User: How does a nanobody grip a site where greasy strand residues lie among charged side chains, so that covering the former means accommodating the latter? The target is a proteophosphoglycan from Kaistiaceae.

Target: MAVSALDALAARAAAASGPLPVERWDPACRGAIDIAIDRAGVWWHEGRPIRREGLVRLFSRILRREPDGGYALVTPLERLSIRVANVPLLAVDMAAEGEGADERLVFLTNVGELVAAGPDRPLRFTVEPGRGDLVPYLTVRPGIEARLERALVMPLVERGQVEGGLFGVRSAGVFFAIGAAP

Starting nanobody: QVQLQESGGGLVQAGGSLRLSCAASGGTGRILAMGWFRQAPGKEREFVAASLKSGGFKYYADSVRGRFTISRDNAKNTVYLEMNSLKPEDTAVYYCAALRRVDYPLDDEDGYAFWGQGTQVTVSS

Here is the predicted structure of the unmutated complex.
Amino acid sequence: MAVSALDALAARAAAASGPLPVERWDPACRGAIDIAIDRAGVWWHEGRPIRREGLVRLFSRILRREPDGGYALVTPLERLSIRVANVPLLAVDMAAEGEGADERLVFLTNVGELVAAGPDRPLRFTVEPGRGDLVPYLTVRPGIEARLERALVMPLVERGQVEGGLFGVRSAGVFFAIGAAP
Amino acid sequence: QVQLQESGGGLVQAGGSLRLSCAASGGTGRILAMGWFRQAPGKEREFVAASLKSGGFKYYADSVRGRFTISRDNAKNTVYLEMNSLKPEDTAVYYCAALRRVDYPLDDEDGYAFWGQGTQVTVSS
Repeated sequence: MAVSALDALAARAAAASGPLPVERWDPACRGAIDIAIDRAGVWWHEGRPIRREGLVRLFSRILRREPDGGYALVTPLERLSIRVANVPLLAVDMAAEGEGADERLVFLTNVGELVAAGPDRPLRFTVEPGRGDLVPYLTVRPGIEARLERALVMPLVERGQVEGGLFGVRSAGVFFAIGAAP
Repeated sequence: QVQLQESGGGLVQAGGSLRLSCAASGGTGRILAMGWFRQAPGKEREFVAASLKSGGFKYYADSVRGRFTISRDNAKNTVYLEMNSLKPEDTAVYYCAALRRVDYPLDDEDGYAFWGQGTQVTVSS
């Protein structure tokens, strides 16, 4: 094959980084591409990992959550469904910025995005069945979440505080409850 | 106002190594990330490497991953780029940059508010 499906999609994704946001596109052409994002955040095409991180970053910019709960890579010309095992992104690092009421928690995703947790990009917390491990999720953009890697959980919890009988973390003026206070 | 000063550029043979430094001064407490970009003659400036100021995760362009290492020295408020296995294609002016804004990817130069003057790296064959 002279031009791979990945190369063709990469060209369209690069062109799609123009002024219009992905969520507003309504392309007539709908299909699928054999791309999967596994629970470890690895992107696969036709059963092989996509090892080029630049390509993964490019595709992550056109990723959209669809009304049926699935995920697609979207350009102005087409919508290609993909498979996502859990959530499409990971948070791989964290920093606090600011002080007092202005403090915000900033997360780095595995695709290079910096996201401050706050009213438009909330944290949510789940408890994994069995061991009961806390699993935090961050909204990166509408419909697209990053799961916090395990190494970030303890540093996050250590920043926690009790407000109104709930234990949680505060960022950008918002308290994100984890659970009942002890 | 944040000021960035690069050093450590020079001439090196292919296969060699070089370490760039970038000293930051001024109101550095508001910096979220520091990174390196480069511009070869006649080319657009391109991303090389970046990390949060905390130094946890290090983010690299595909063309340099495994050969370049970004690191920092908190005592000197300095970020480094250690460049190994250098190729003639790495010849460029290397710029240090500092990012204060969220909602930009680390590889998007539009997110970087402060830039150094640049340091020349030349890799001879």

Advisor: It needs both nonpolar fit and well-placed polar partners. All structures and binding effects here are computed, not observed. Nanobody numbering is sequential, and each round edits the parent, the best design so far.

User: What does Val102Leu do in the binder's CDR3?

Advisor: The predicted effect is strongly negative. Valine rests against target Val106 and Ala116; with leucine, no reliable pose emerges, perhaps because the longer side chain does not fit.

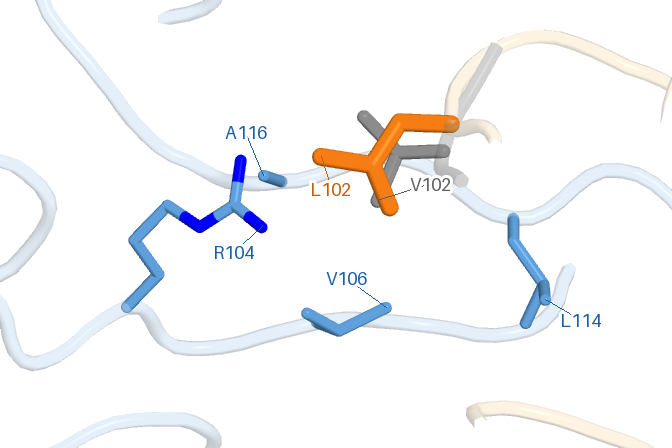
Val102Leu near target Val106 and Ala116, with the old side chain gray, the new orange and target residues blue. In every panel, a dashed line is a polar contact in that particular model; some don't hold up in repeat predictions, and the text doesn't count them.

User: And Leu32Ile/Ser54Arg, in CDR1 and CDR2?

Advisor: The pair is predicted to be highly beneficial and becomes the parent. Binder residue 32 moves from target Glu97 to the nonpolar Ala95 and Val106. Arginine forms a salt bridge with target Asp93, which serine only grazed, though binder Asp103 loses its bridge to target Arg121.

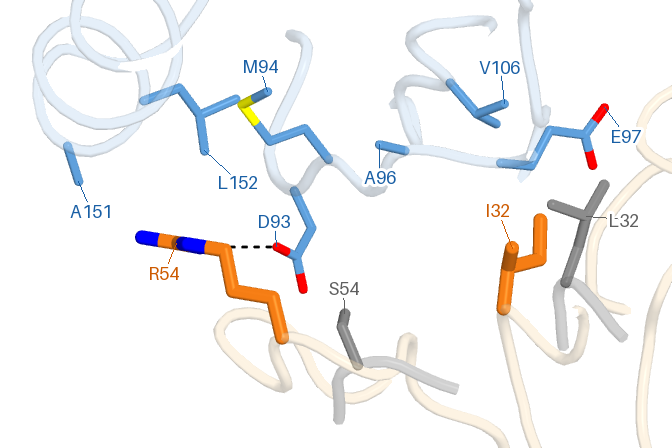
Leu32Ile/Ser54Arg with target Asp93, Glu97 and Val106.

User: Asp107Thr, in CDR3?

Advisor: It is predicted to be strongly deleterious. Threonine still touches target Arg57 but cannot replace aspartate's salt bridge, suggesting that the charge matters. Binder Arg54 also loses its bridge.

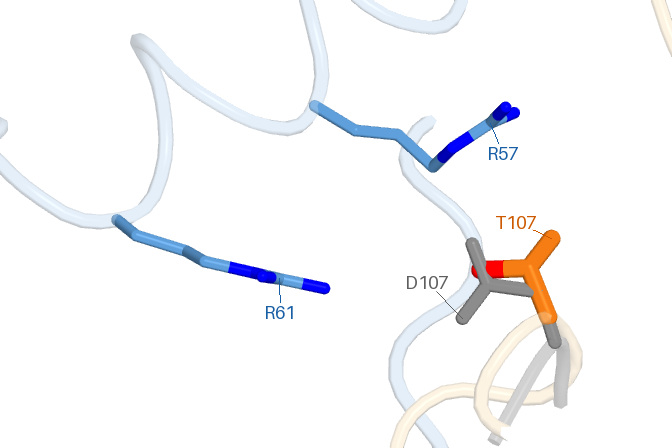
Asp107Thr beside target Arg57 and Arg61.

User: What about reverting with Arg54Ser?

Advisor: The predicted effect is negative. A hydrogen bond replaces the salt bridge to target Asp93, and regained CDR3 contacts do not compensate. Arginine itself therefore appears to help this parent.

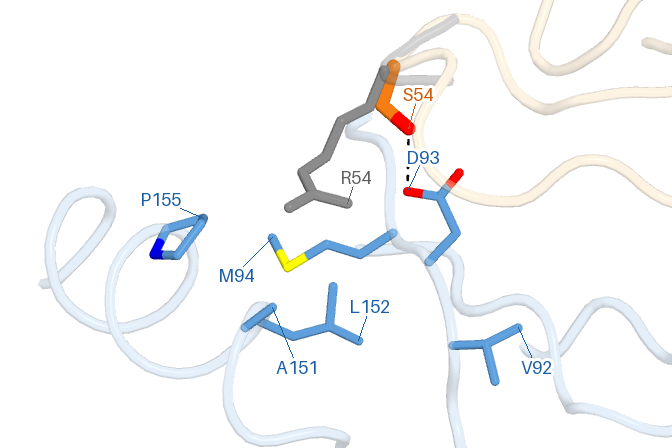
Arg54Ser near target Asp93 and Met94.

User: Leu52Met/Pro105Tyr, in CDR2 and CDR3?

Advisor: The predicted effect is large and positive, so both carry forward. Flexible methionine trades target Met94 for Val106 within the same hydrophobic patch. Where proline made little contact, tyrosine lies against target Arg61, Val111, Gly112 and Glu113, hydrogen-bonding to the last. Binder Arg54's bridge disappears, and neither edit can be credited alone.

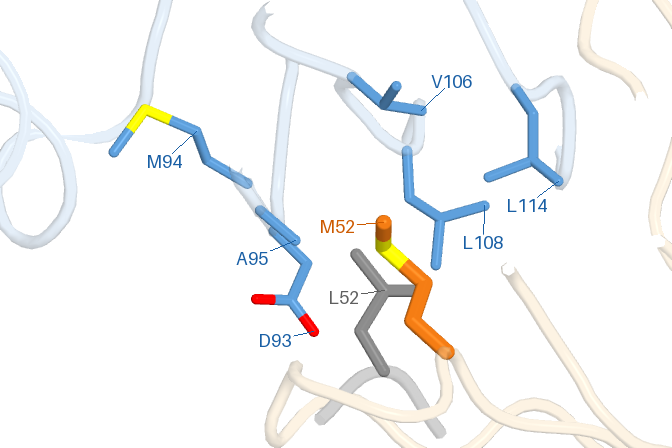
Leu52Met among target Ala95, Val106, Leu108 and Leu114.

User: Arg101Ile/Leu106Met, both in CDR3?

Advisor: Together they are predicted to be deleterious. Arginine only brushed target Leu114, and isoleucine finds no lasting partner. Methionine keeps leucine's packing on target Leu108 and Leu114 and its backbone bond to Gly112, so the contacts leave the decline unexplained.

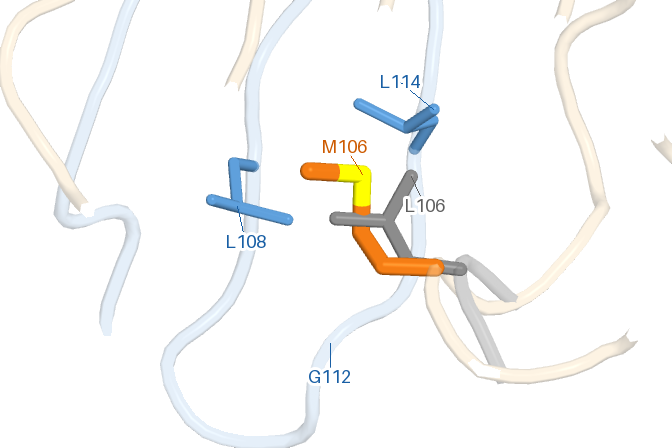
Leu106Met with target Leu108, Gly112 and Leu114.

User: Arg54Met/Phe57Arg, in CDR2?

Advisor: A large negative effect is predicted. Methionine touches target Ala95, which Arg54 only skimmed. The new arginine keeps phenylalanine's contacts with target Val92, Asp93 and Leu108 and adds a bridge to Glu149. However, binder Met52 loses target Ala95 and Val106, so the new bridge may come at the expense of packing.

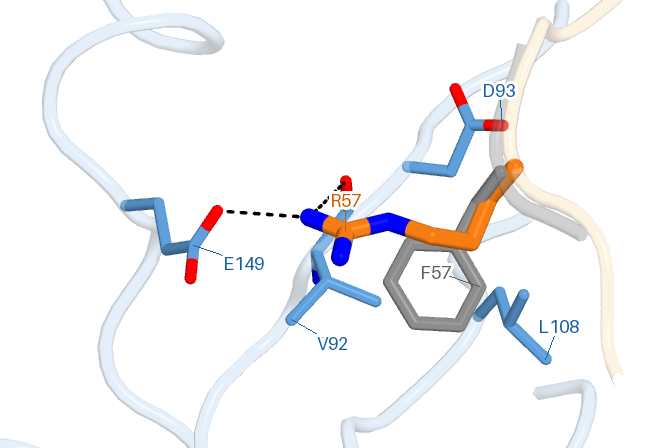
Phe57Arg with target Val92, Asp93, Leu108 and Glu149.

User: Gly55Lys/Tyr59His, also in CDR2?

Advisor: This pair is predicted to be strongly deleterious. Tyrosine packed against target Arg57, Val111 and Gly112, hydrogen-bonding to Arg57 and the Val111 backbone. Neither histidine nor lysine holds a stable contact, and binder Gly56 loses its backbone bond to target Asp93.

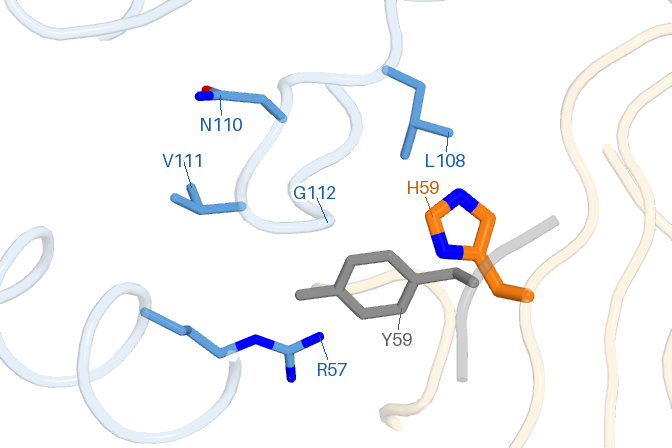
Tyr59His near target Arg57, Val111 and Gly112.

User: Tyr59Gln alone?

Advisor: The predicted effect is negative. Glutamine retains only the packing against target Arg57, losing both of tyrosine's hydrogen bonds. Polarity without the ring's reach and surface seems insufficient.

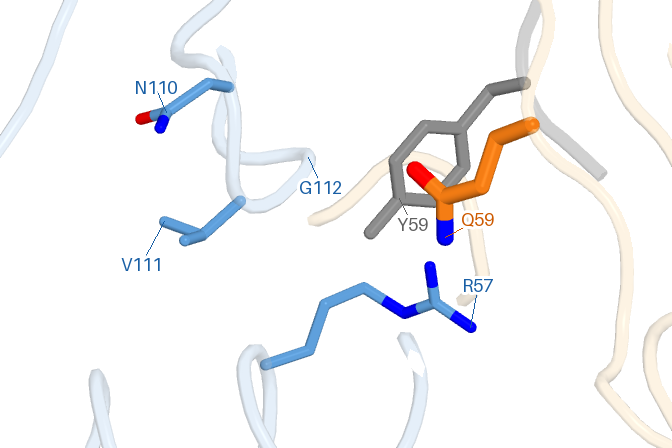
Tyr59Gln near target Arg57, Val111 and Gly112.

User: Gly55Leu/Asp103Gly?

Advisor: The prediction is strongly negative. Leucine adds packing and a backbone bond to target Asp93, which Gly55 hardly reached. The new glycine keeps aspartate's backbone bond to target Leu114 but drops the Arg121 bridge. Binder Met52 again loses packing, and either edit could be responsible.

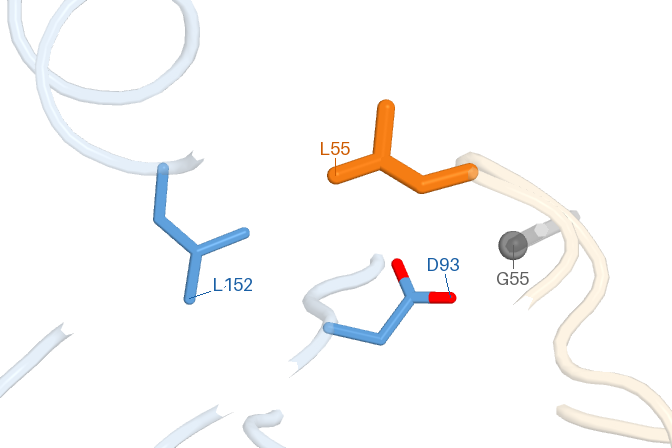
Gly55Leu near target Asp93 and Leu152.

User: Met52Glu/Tyr59Glu?

Advisor: These are predicted to be severely deleterious, leaving no trustworthy pose. Tyrosine's network is removed, and a carboxylate replacing methionine would face hydrophobic residues and target Asp93, probably a costly place to bury negative charge.

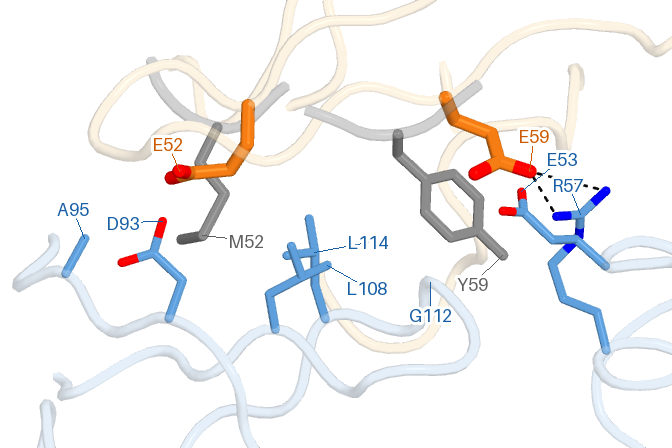
Met52Glu/Tyr59Glu with target Arg57, Asp93, Leu108 and Leu114.

User: Gly55Asn by itself?

Advisor: Its predicted effect is negative. Asparagine gains a hydrogen bond to target Asp93, but binder Gly56 loses its own. Since every design replacing Gly55 fares worse, the loop may need glycine's backbone freedom.

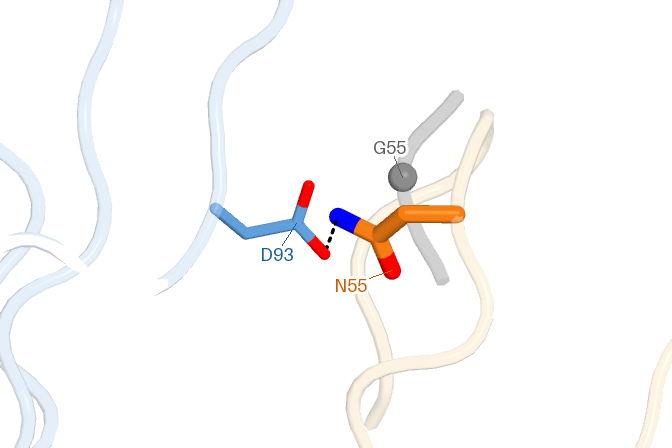
Gly55Asn beside target Asp93.

User: Asp103Val, in CDR3?

Advisor: It is predicted to be neutral, and the parent stays. Valine gives up the bridge to target Arg121 and the backbone bond to Leu114, while binder Arg54 regains its bridge to target Asp93, possibly offsetting the loss.

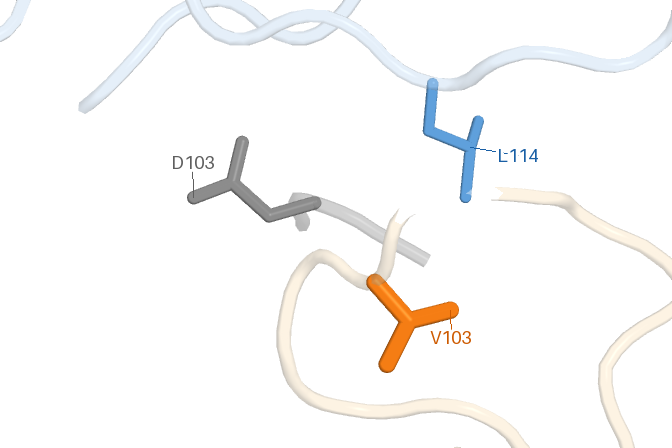
Asp103Val near target Leu114, with the old binder laid onto the new pose.

User: Tyr59Gly/Val102Ile?

Advisor: The predicted effect is large and negative. Glycine keeps none of tyrosine's contacts, while isoleucine retains target Arg104 and Val106 but loses Ala116. Both positions have been sensitive before, so both may contribute.

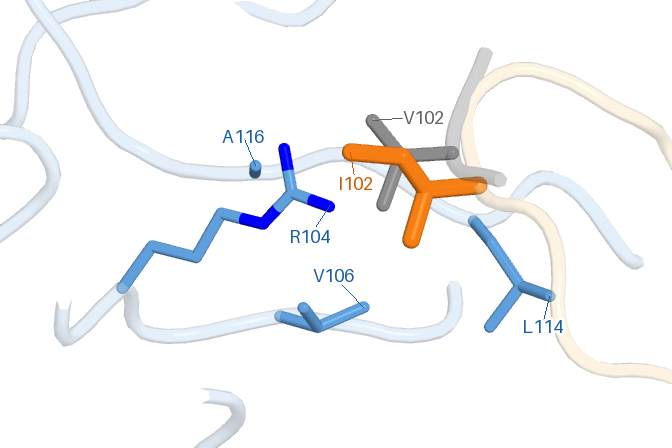
Val102Ile with target Arg104, Val106 and Ala116.

User: Tyr104Val, in CDR3?

Advisor: This edit is predicted to be beneficial and is kept. Both residues bond to target Leu114 through the backbone, and some neighboring packing is lost, so contacts do not explain the gain. Valine's preference for extended conformations might support that pairing.

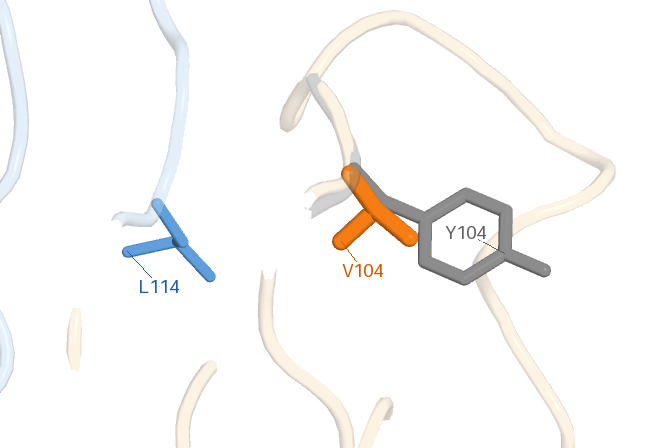
Tyr104Val beside target Leu114.

User: Which design is best overall, and what does this target want?

Advisor: The best combines Leu32Ile/Leu52Met/Ser54Arg/Tyr104Val/Pro105Tyr and is predicted to be far better than the start, with a confidently modelled interface.

Final nanobody: QVQLQESGGGLVQAGGSLRLSCAASGGTGRIIAMGWFRQAPGKEREFVAASMKRGGFKYYADSVRGRFTISRDNAKNTVYLEMNSLKPEDTAVYYCAALRRVDVYLDDEDGYAFWGQGTQVTVSS

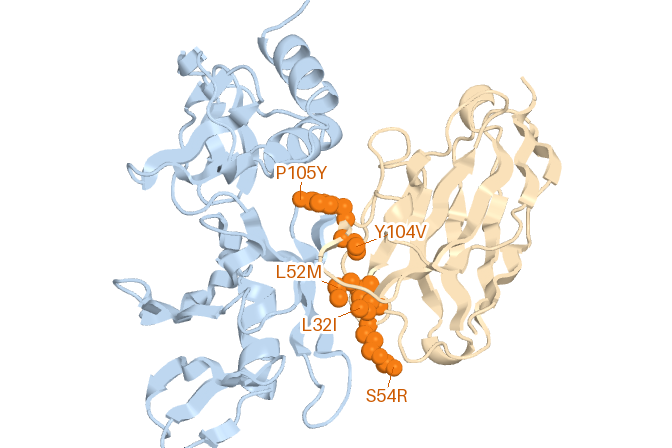
The final complex, target pale blue and binder pale orange, with side chains that differ from the start as orange spheres.

The predictions favor covering the target's Ala95, Val106, Leu108, Leu114 and Ala116 patch with the binder's nonpolar Met52, Phe57, Leu106 and compact Val102. Backbone bonds tie CDR2 to target Asp93 and CDR3 to target Gly112 and Leu114, with valine preferred over tyrosine at binder position 104.

Around that core, they favor binder Tyr59 and Tyr105, whose rings both pack and hydrogen-bond, and an acidic Asp107 facing target Arg57 or, in the final model, Arg61. Binder Arg54 helped in an earlier parent, though its bridge does not persist, and the Asp103 bridge appears dispensable.

In the binder, the predictions argue against replacing Tyr59, enlarging Gly55 or Val102, neutralizing Asp107 and, less certainly, putting charge at positions 52 or 57.